# Shaping a nanobody against a streptococcal glycosyltransferase

The target is a glycosyltransferase from Streptococcus loxodontisalivarius, possibly just one domain of it.

Target sequence: MLVACKGSAKIQGTWKAQDPSDNNMKVVITDTSISIDGESSDYTQNGIGIVNGIHYYVIKLKDYDNYYSIIFPDSDDDVAIMLQIDDTDEPLQGSMILAMNKSETPDYTDYAEKYMDTSQ

Starting nanobody: QVQLVESGGGLVQAGGSLKVSCAASGRTISSYNMAWFRQAPGKEREFVSGIRGNGSTHYADSVKGRFTISRDNTKNTVSLQMDSLKPEDTAVYYCAAGFNLFTRIGRPNSYYYWGQGTQVTVSS

Co-folded model of the target and the binder:
Amino acid sequence: MLVACKGSAKIQGTWKAQDPSDNNMKVVITDTSISIDGESSDYTQNGIGIVNGIHYYVIKLKDYDNYYSIIFPDSDDDVAIMLQIDDTDEPLQGSMILAMNKSETPDYTDYAEKYMDTSQ
Amino acid sequence: QVQLVESGGGLVQAGGSLKVSCAASGRTISSYNMAWFRQAPGKEREFVSGIRGNGSTHYADSVKGRFTISRDNTKNTVSLQMDSLKPEDTAVYYCAAGFNLFTRIGRPNSYYYWGQGTQVTVSS
């Protein structure tokens, strides 16, 4: 497990996002904070790697006892997904909580169908 | 997926006390922001109290000082102790769960999992 670090440049920036209820929001990630529609939380990056060709970045909100993965499931670097994960050793196993895209508002259902196993 | 089941509702005299509980299954509740909302007939669902995954607690002004939210991670339950009940507290009380990343604790749209509700009736 990596020591808690600042966020990688690849996850940083302004993202358009859609959640499971089709709510649109703006997500801004800096090297130390993540904000959703202007409400900010501090985070650390606690993992980075590649599984089956998928780049992942594990983050932890500093005051919370849980982890998220930001994954890049497509060759287009504008496309990302956020998962809530239970086990940092399984960074691709979790519940998709956001579809994310730097260029356009993503469609959550389309991302889930294209990039996720919807069983369970 | 997390499933939520409320219990503990009933009829109580004004000035009395009641405790409602929400049992969660499927996932550990400390991974979620948990909240109680209530809805009286003809009114919009309103926030009552919440407890974030990190343990911080929040209360609507109308219940502050009378209601206490708590969480038991061993039993995977969240509870709302309601003291000094008033007739205007009469409502269906709903338990809700949302992701910790979504920080708008008082907004129903921040919550994706909901229980069926439990009726609380406060008589004069």

The site combines a largely hydrophobic patch on the target's strands, including Met25, Ile36, Leu61, Tyr68, Met82, Ile97 and Leu98, with polar residues such as Asp19, Glu39 and Gln84 and several neighboring loops. The starting nanobody meets it mainly through CDR3. Numbering is sequential along each chain and follows no antibody scheme.

All structures and outcomes here are model predictions, and experiments might show different binding effects. Each design is made from the running best, initially the starting nanobody, and compared with it.

## S31Q and F99R

Together, S31Q in CDR1 and F99R in CDR3 are predicted to weaken binding. Phe99 rests against target Gln84 and Ile97, while Ser31 only grazes the site. The variant has no reliable placement, so its contacts are unknown. A charge beside that isoleucine is a plausible liability, though the changes cannot be separated.

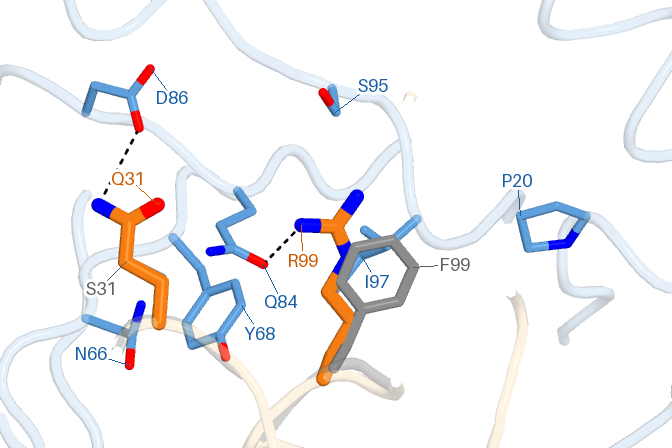
F99R and S31Q near target Asn66, Gln84 and Ile97, with old side chains gray, new ones orange and target residues blue. In every panel, a dashed line is a polar contact in that particular model; a bond that most other predictions lack is treated as absent in the text.

## R27Y, S31R and Y112N

The design with R27Y, S31R and Y112N is a poorer predicted binder. Arg27 forms a salt bridge with target Asp86 and a hydrogen bond to Ser95, while Tyr112 hydrogen-bonds to target Asp19 and lies along Pro20 and Ser21. The new arrangement is uncertain, but tyrosine cannot supply the charge, nor asparagine the broad ring.

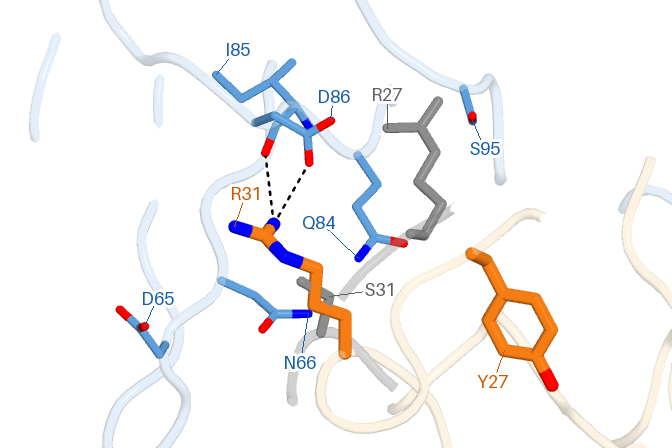
S31R and R27Y beside target Asn66, Gln84, Asp86 and Ser95.

## R27Y, L101I and R104D

Combining R27Y, L101I and R104D is disfavored by the calculation. Leu101 nestles among target Ile34, Ile36, Leu61, Tyr68 and Met82, and Arg104 lies against target Glu39. No dependable complex emerges. Altered branching, an acid facing that glutamate and removal of the binder's Arg27 salt bridge could each contribute.

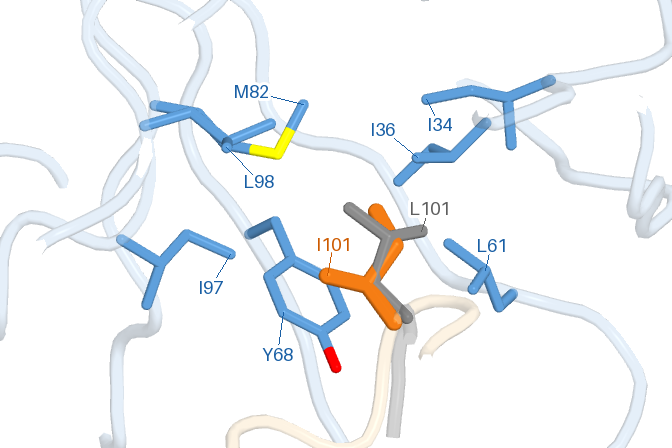
L101I among target Ile34, Ile36, Leu61, Tyr68 and Met82.

## Y112R

With Y112R alone, the nanobody is predicted to bind worse. Arginine might seem a natural partner for target Asp19, yet the variant cannot be positioned with confidence. A flexible, charged chain probably substitutes poorly for a ring lying along target Pro20 and Ser21.

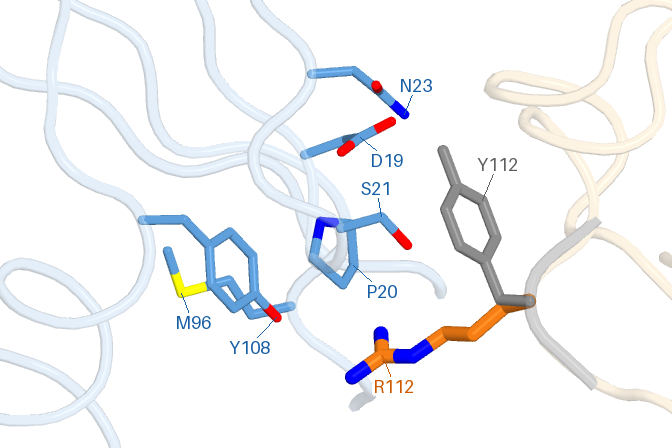
Y112R laid onto the earlier design's pose, near target Asp19, Pro20 and Ser21.

## Y112D

Y112D is predicted to weaken binding. It removes the same ring and would bring a negative charge close to target Asp19. The new geometry is unresolved, but since both charges fare poorly, the lost shape and hydrogen bond seem a better explanation than repulsion alone.

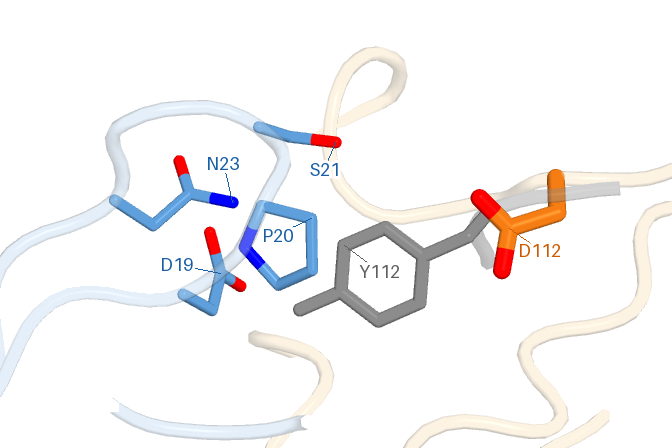
Y112D beside target Asp19, Pro20, Ser21 and Asn23.

## N100F, L101F and F102Y

The modelled interface deteriorates with N100F, L101F and F102Y. Asn100 touches target Tyr64 and hydrogen-bonds to Asn66, while Phe102 meets target Asp19, Met25, Ile36 and Leu98. Enlarging three consecutive side chains may crowd the loop, although there is no trustworthy structure to confirm it.

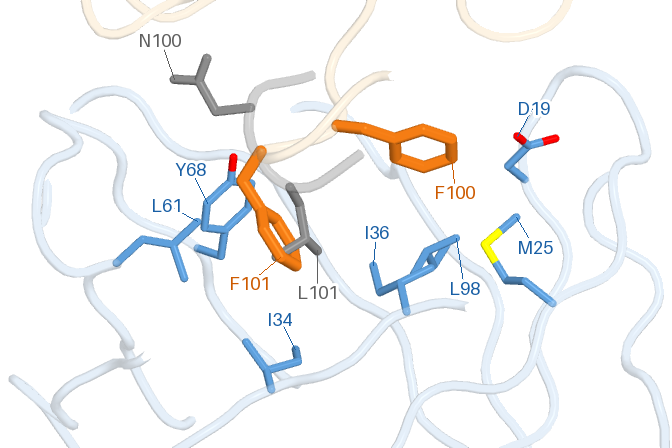
L101F and N100F with target Met25, Ile36, Leu61 and Tyr68.

## F99L

F99L gives a poorer predicted binder. Leucine preserves the hydrophobic character facing target Gln84 and Ile97, but the nanobody loses its well-defined position. This suggests that the flat aromatic face matters beyond simple hydrophobicity.

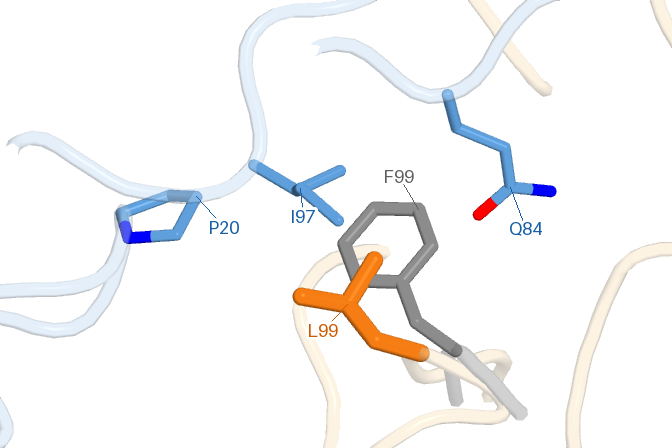
F99L near target Pro20, Gln84 and Ile97.

## F99V and L101R

The pair F99V and L101R is disfavored by the calculation. Valine removes the ring beside target Ile97, and arginine would carry a charge into the hydrophobic cluster around target Ile36 and Met82. Either could explain why no convincing binding mode appears.

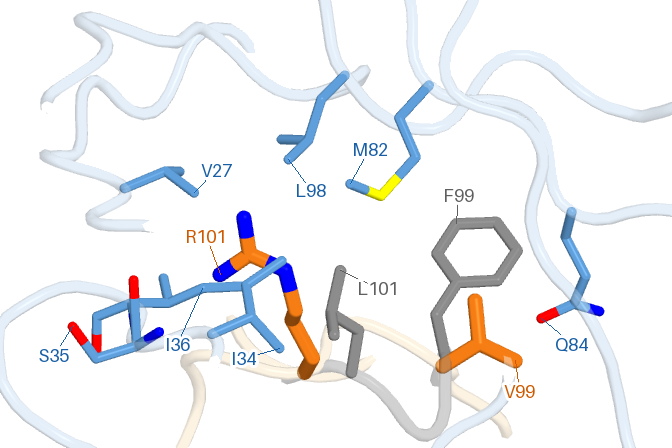
L101R and F99V laid onto the earlier design's pose, near target Ile34, Ile36, Met82 and Gln84.

## N100L, L101W and T103S

A nanobody carrying N100L, L101W and T103S is predicted to bind worse. Leucine cannot reproduce the side-chain hydrogen bond to target Asn66, tryptophan may overfill the space by target Tyr68, and serine may alter threonine's hydrogen bond to target Glu39. The new contacts are uncertain, and the starting nanobody remains the running best.

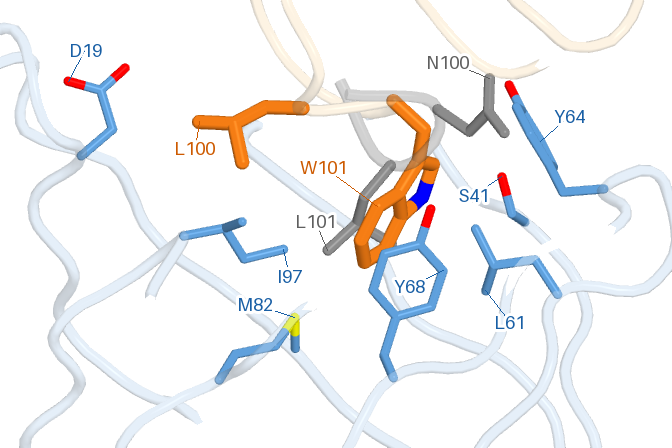
L101W and N100L among target Leu61, Tyr64, Tyr68 and Met82.

## F99Y and Y112H

Together, F99Y and Y112H are predicted to strengthen binding greatly, and both are carried forward. Tyr99 keeps a ring against target Gln84 and Ile97. His112 retains the hydrogen bond to target Asp19 without tyrosine's wider packing, and binder Asn109 gains contact with target Asn23.

Both replacements preserve a ring and offer polar groups, which may suit this partly polar surface. Still, the contacts do not explain so large a gain, and neither change can be credited alone.

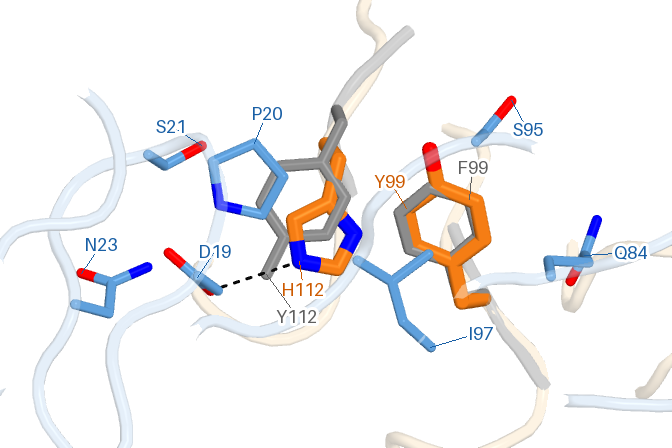
Y112H and F99Y near target Asp19, Pro20, Gln84 and Ile97.

## N54R, N100Q and T103S

With N54R, N100Q and T103S, the modelled interface deteriorates sharply. In the running best, Asn54 of CDR2 and Asn100 both lean on target Tyr64, and Asn100 hydrogen-bonds to target Asn66 and, through its backbone, Tyr68. Thr103 now makes only marginal contact. Longer side chains at 54 and 100 may upset this arrangement, but the variant's placement is too uncertain to tell.

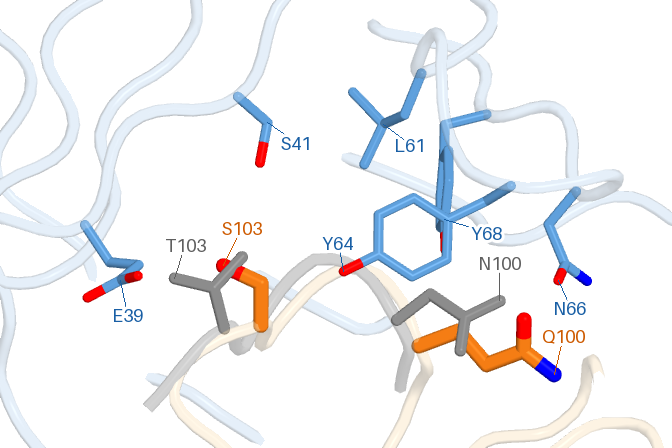
N100Q and T103S beside target Glu39, Tyr64, Asn66 and Tyr68.

## Y32W

Y32W in CDR1 yields a much poorer predicted binder. Tyr32 only brushes target Gln84, and the variant has no settled orientation, so the contacts do not explain the loss. The larger indole might disturb the binder's own loops.

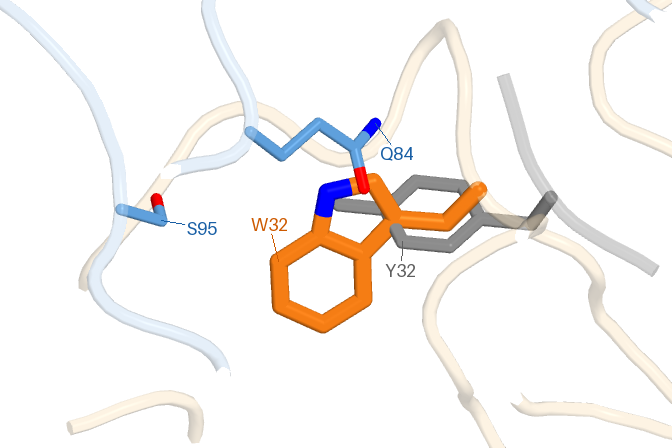
Y32W near target Gln84 and Ser95.

## F102I

F102I is favored by the calculation and joins the running best. At this stage Phe102 contacts target Met25 and Ile36. Isoleucine keeps Met25, gives up Ile36 and reaches target Asp19, Ile97 and Leu98, suggesting that a compact, branched side chain seats better against these strands.

Elsewhere, binder Asn109 trades its packing against target Asn23 for a backbone hydrogen bond, and binder Asn100 loses its backbone bond to target Tyr68.

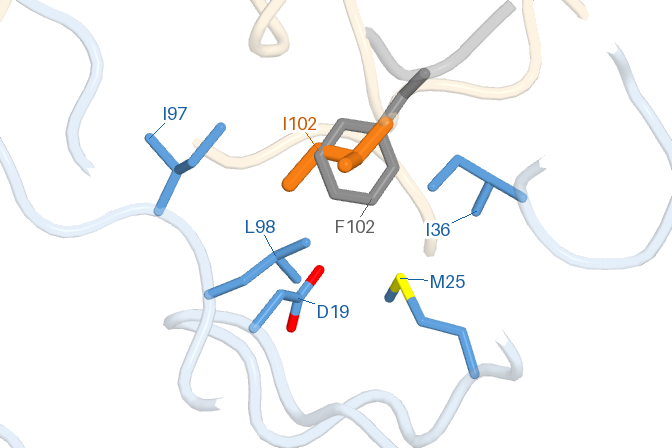
F102I among target Asp19, Met25, Ile36, Ile97 and Leu98.

## T28S, N100P and N109H

The modelled interface improves with T28S, N100P and N109H, and all three are kept. Binder position 28 has no persistent contact before or after. Pro100 stays against target Tyr64 but gives up the hydrogen bond to Asn66, and His109 preserves the backbone bond to target Asn23.

The surrounding contacts shift. Binder Tyr99 reaches target Pro20, binder Leu101 exchanges target Ile34 for Tyr64, and binder Tyr111 gains a backbone hydrogen bond to target Ser21, while binder Asn54 leaves Tyr64. Proline may restrain CDR3 in a useful shape, though its contribution is not isolated.

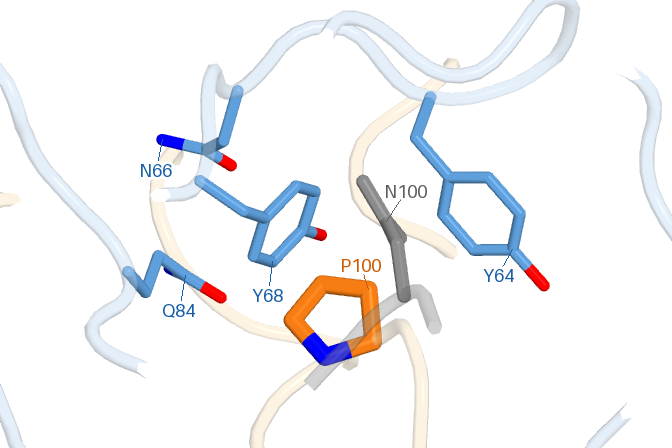
N100P beside target Tyr64, Asn66, Tyr68 and Gln84.

## L101F and H109G

Introducing L101F and H109G is predicted to weaken binding. Phe101 occupies much the same cluster as leucine, gaining target Ile34 but losing Ile97, and neighboring binder Ile102 loses target Met25. Gly109 keeps the backbone bond to target Asn23. The larger ring may displace its neighbor, or glycine may loosen the loop.

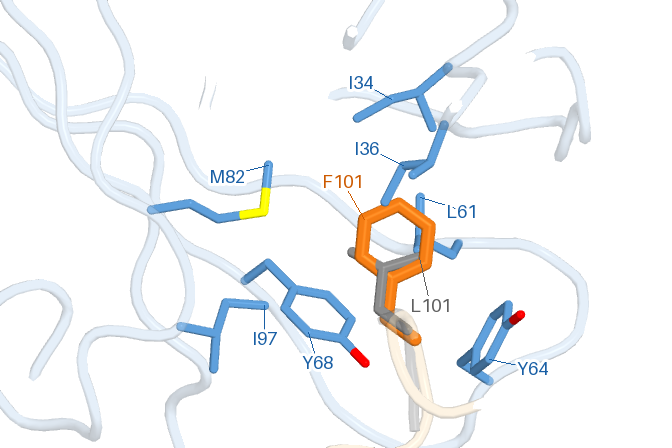
L101F among target Ile34, Ile36, Tyr68, Met82 and Ile97.

## N54T and I102V

N54T with I102V leaves predicted binding about the same, so the running best stands. Binder position 54 stays at the fringe, near target Asp65. Val102 holds target Met25 and Leu98 but no longer reaches Asp19 or Ile97, suggesting that a smaller branched side chain can do most of the job.

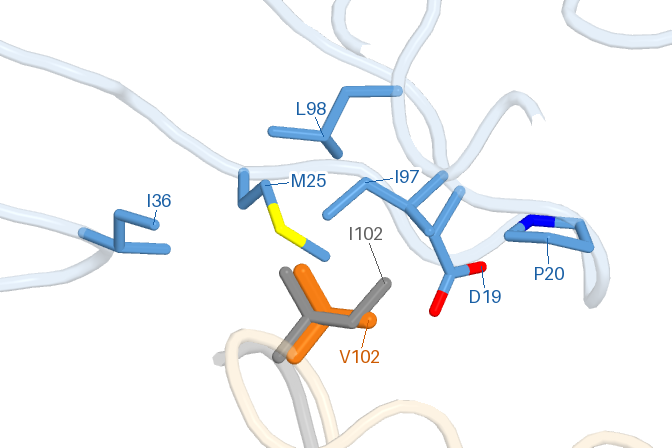
I102V near target Asp19, Met25, Ile97 and Leu98.

## I102M and S110L

With I102M and S110L, the nanobody is predicted to bind far worse. Methionine replaces the branched side chain against target Met25 and Leu98 with a longer, more flexible one. Leucine adds hydrophobic bulk where Ser110 just skims target Asn23. Without a reliable complex, either remains a possible cause.

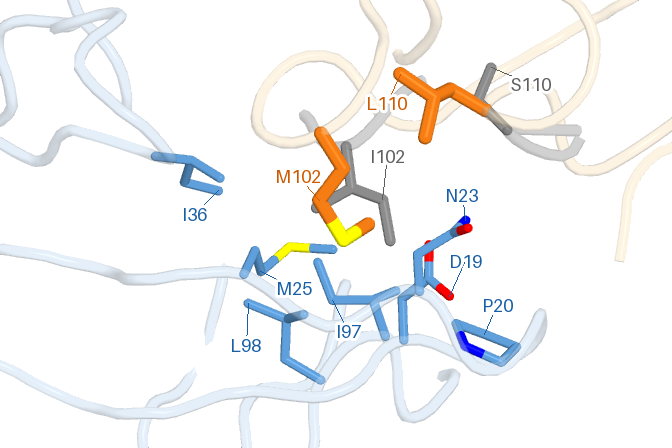
I102M and S110L with target Asn23, Met25, Ile97 and Leu98.

## Y99K

Y99K is strongly disfavored by the calculation. Tyr99 now lies against target Pro20, Ser95 and Ile97, none of which offers lysine a countercharge. The variant's contacts cannot be assigned, but the result agrees with F99L in pointing to a preference for a ring.

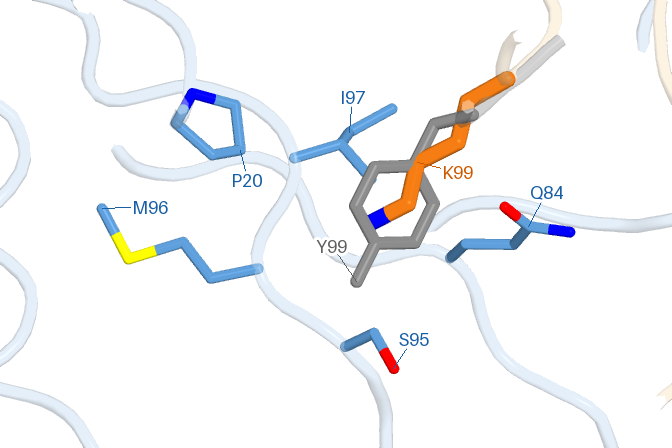
Y99K beside target Pro20, Gln84, Ser95 and Ile97.

## The overall best design

The best design carries T28S, F99Y, N100P, F102I, N109H and Y112H. It is a far better predicted binder than the starting nanobody, and its interface is modelled with confidence.

Final sequence: QVQLVESGGGLVQAGGSLKVSCAASGRSISSYNMAWFRQAPGKEREFVSGIRGNGSTHYADSVKGRFTISRDNTKNTVSLQMDSLKPEDTAVYYCAAGYPLITRIGRPHSYHYWGQGTQVTVSS

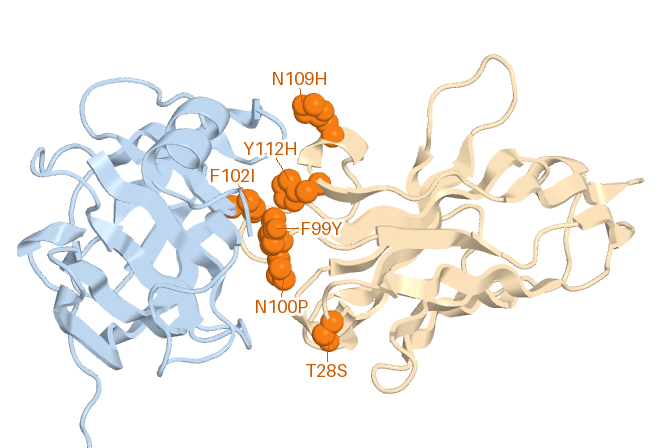
The whole final complex, with the target pale blue, the binder pale orange and side chains that differ from the start as orange spheres.

## What this target wants from a binder

The predictions favor a CDR3 that covers the hydrophobic strands with side chains of well-matched size. At binder position 99 they favor an aromatic ring against target Pro20 and Ile97. At 102 they favor a compact, branched residue against target Met25 and Leu98, with isoleucine preferred over phenylalanine and valine apparently tolerated. Binder Leu101 sits in the cluster around target Ile36, Leu61 and Tyr68. Every design replacing it fares worse, though always with other changes present. Proline at 100 is compatible with packing against target Tyr64.

Around this core, the favored design pairs binder His112 with target Asp19, forms a salt bridge from binder Arg104 to target Glu39, and makes backbone hydrogen bonds from binder positions 31, 109 and 111 to target Gln84, Asn23 and Ser21.

The calculations most clearly discourage losing the ring at 99, placing arginine or aspartate at 112, and putting tryptophan at 32. More tentatively, they discourage extra bulk across 100 to 102. Although the site has several acidic residues, no design that introduces arginine or lysine is predicted to bind better.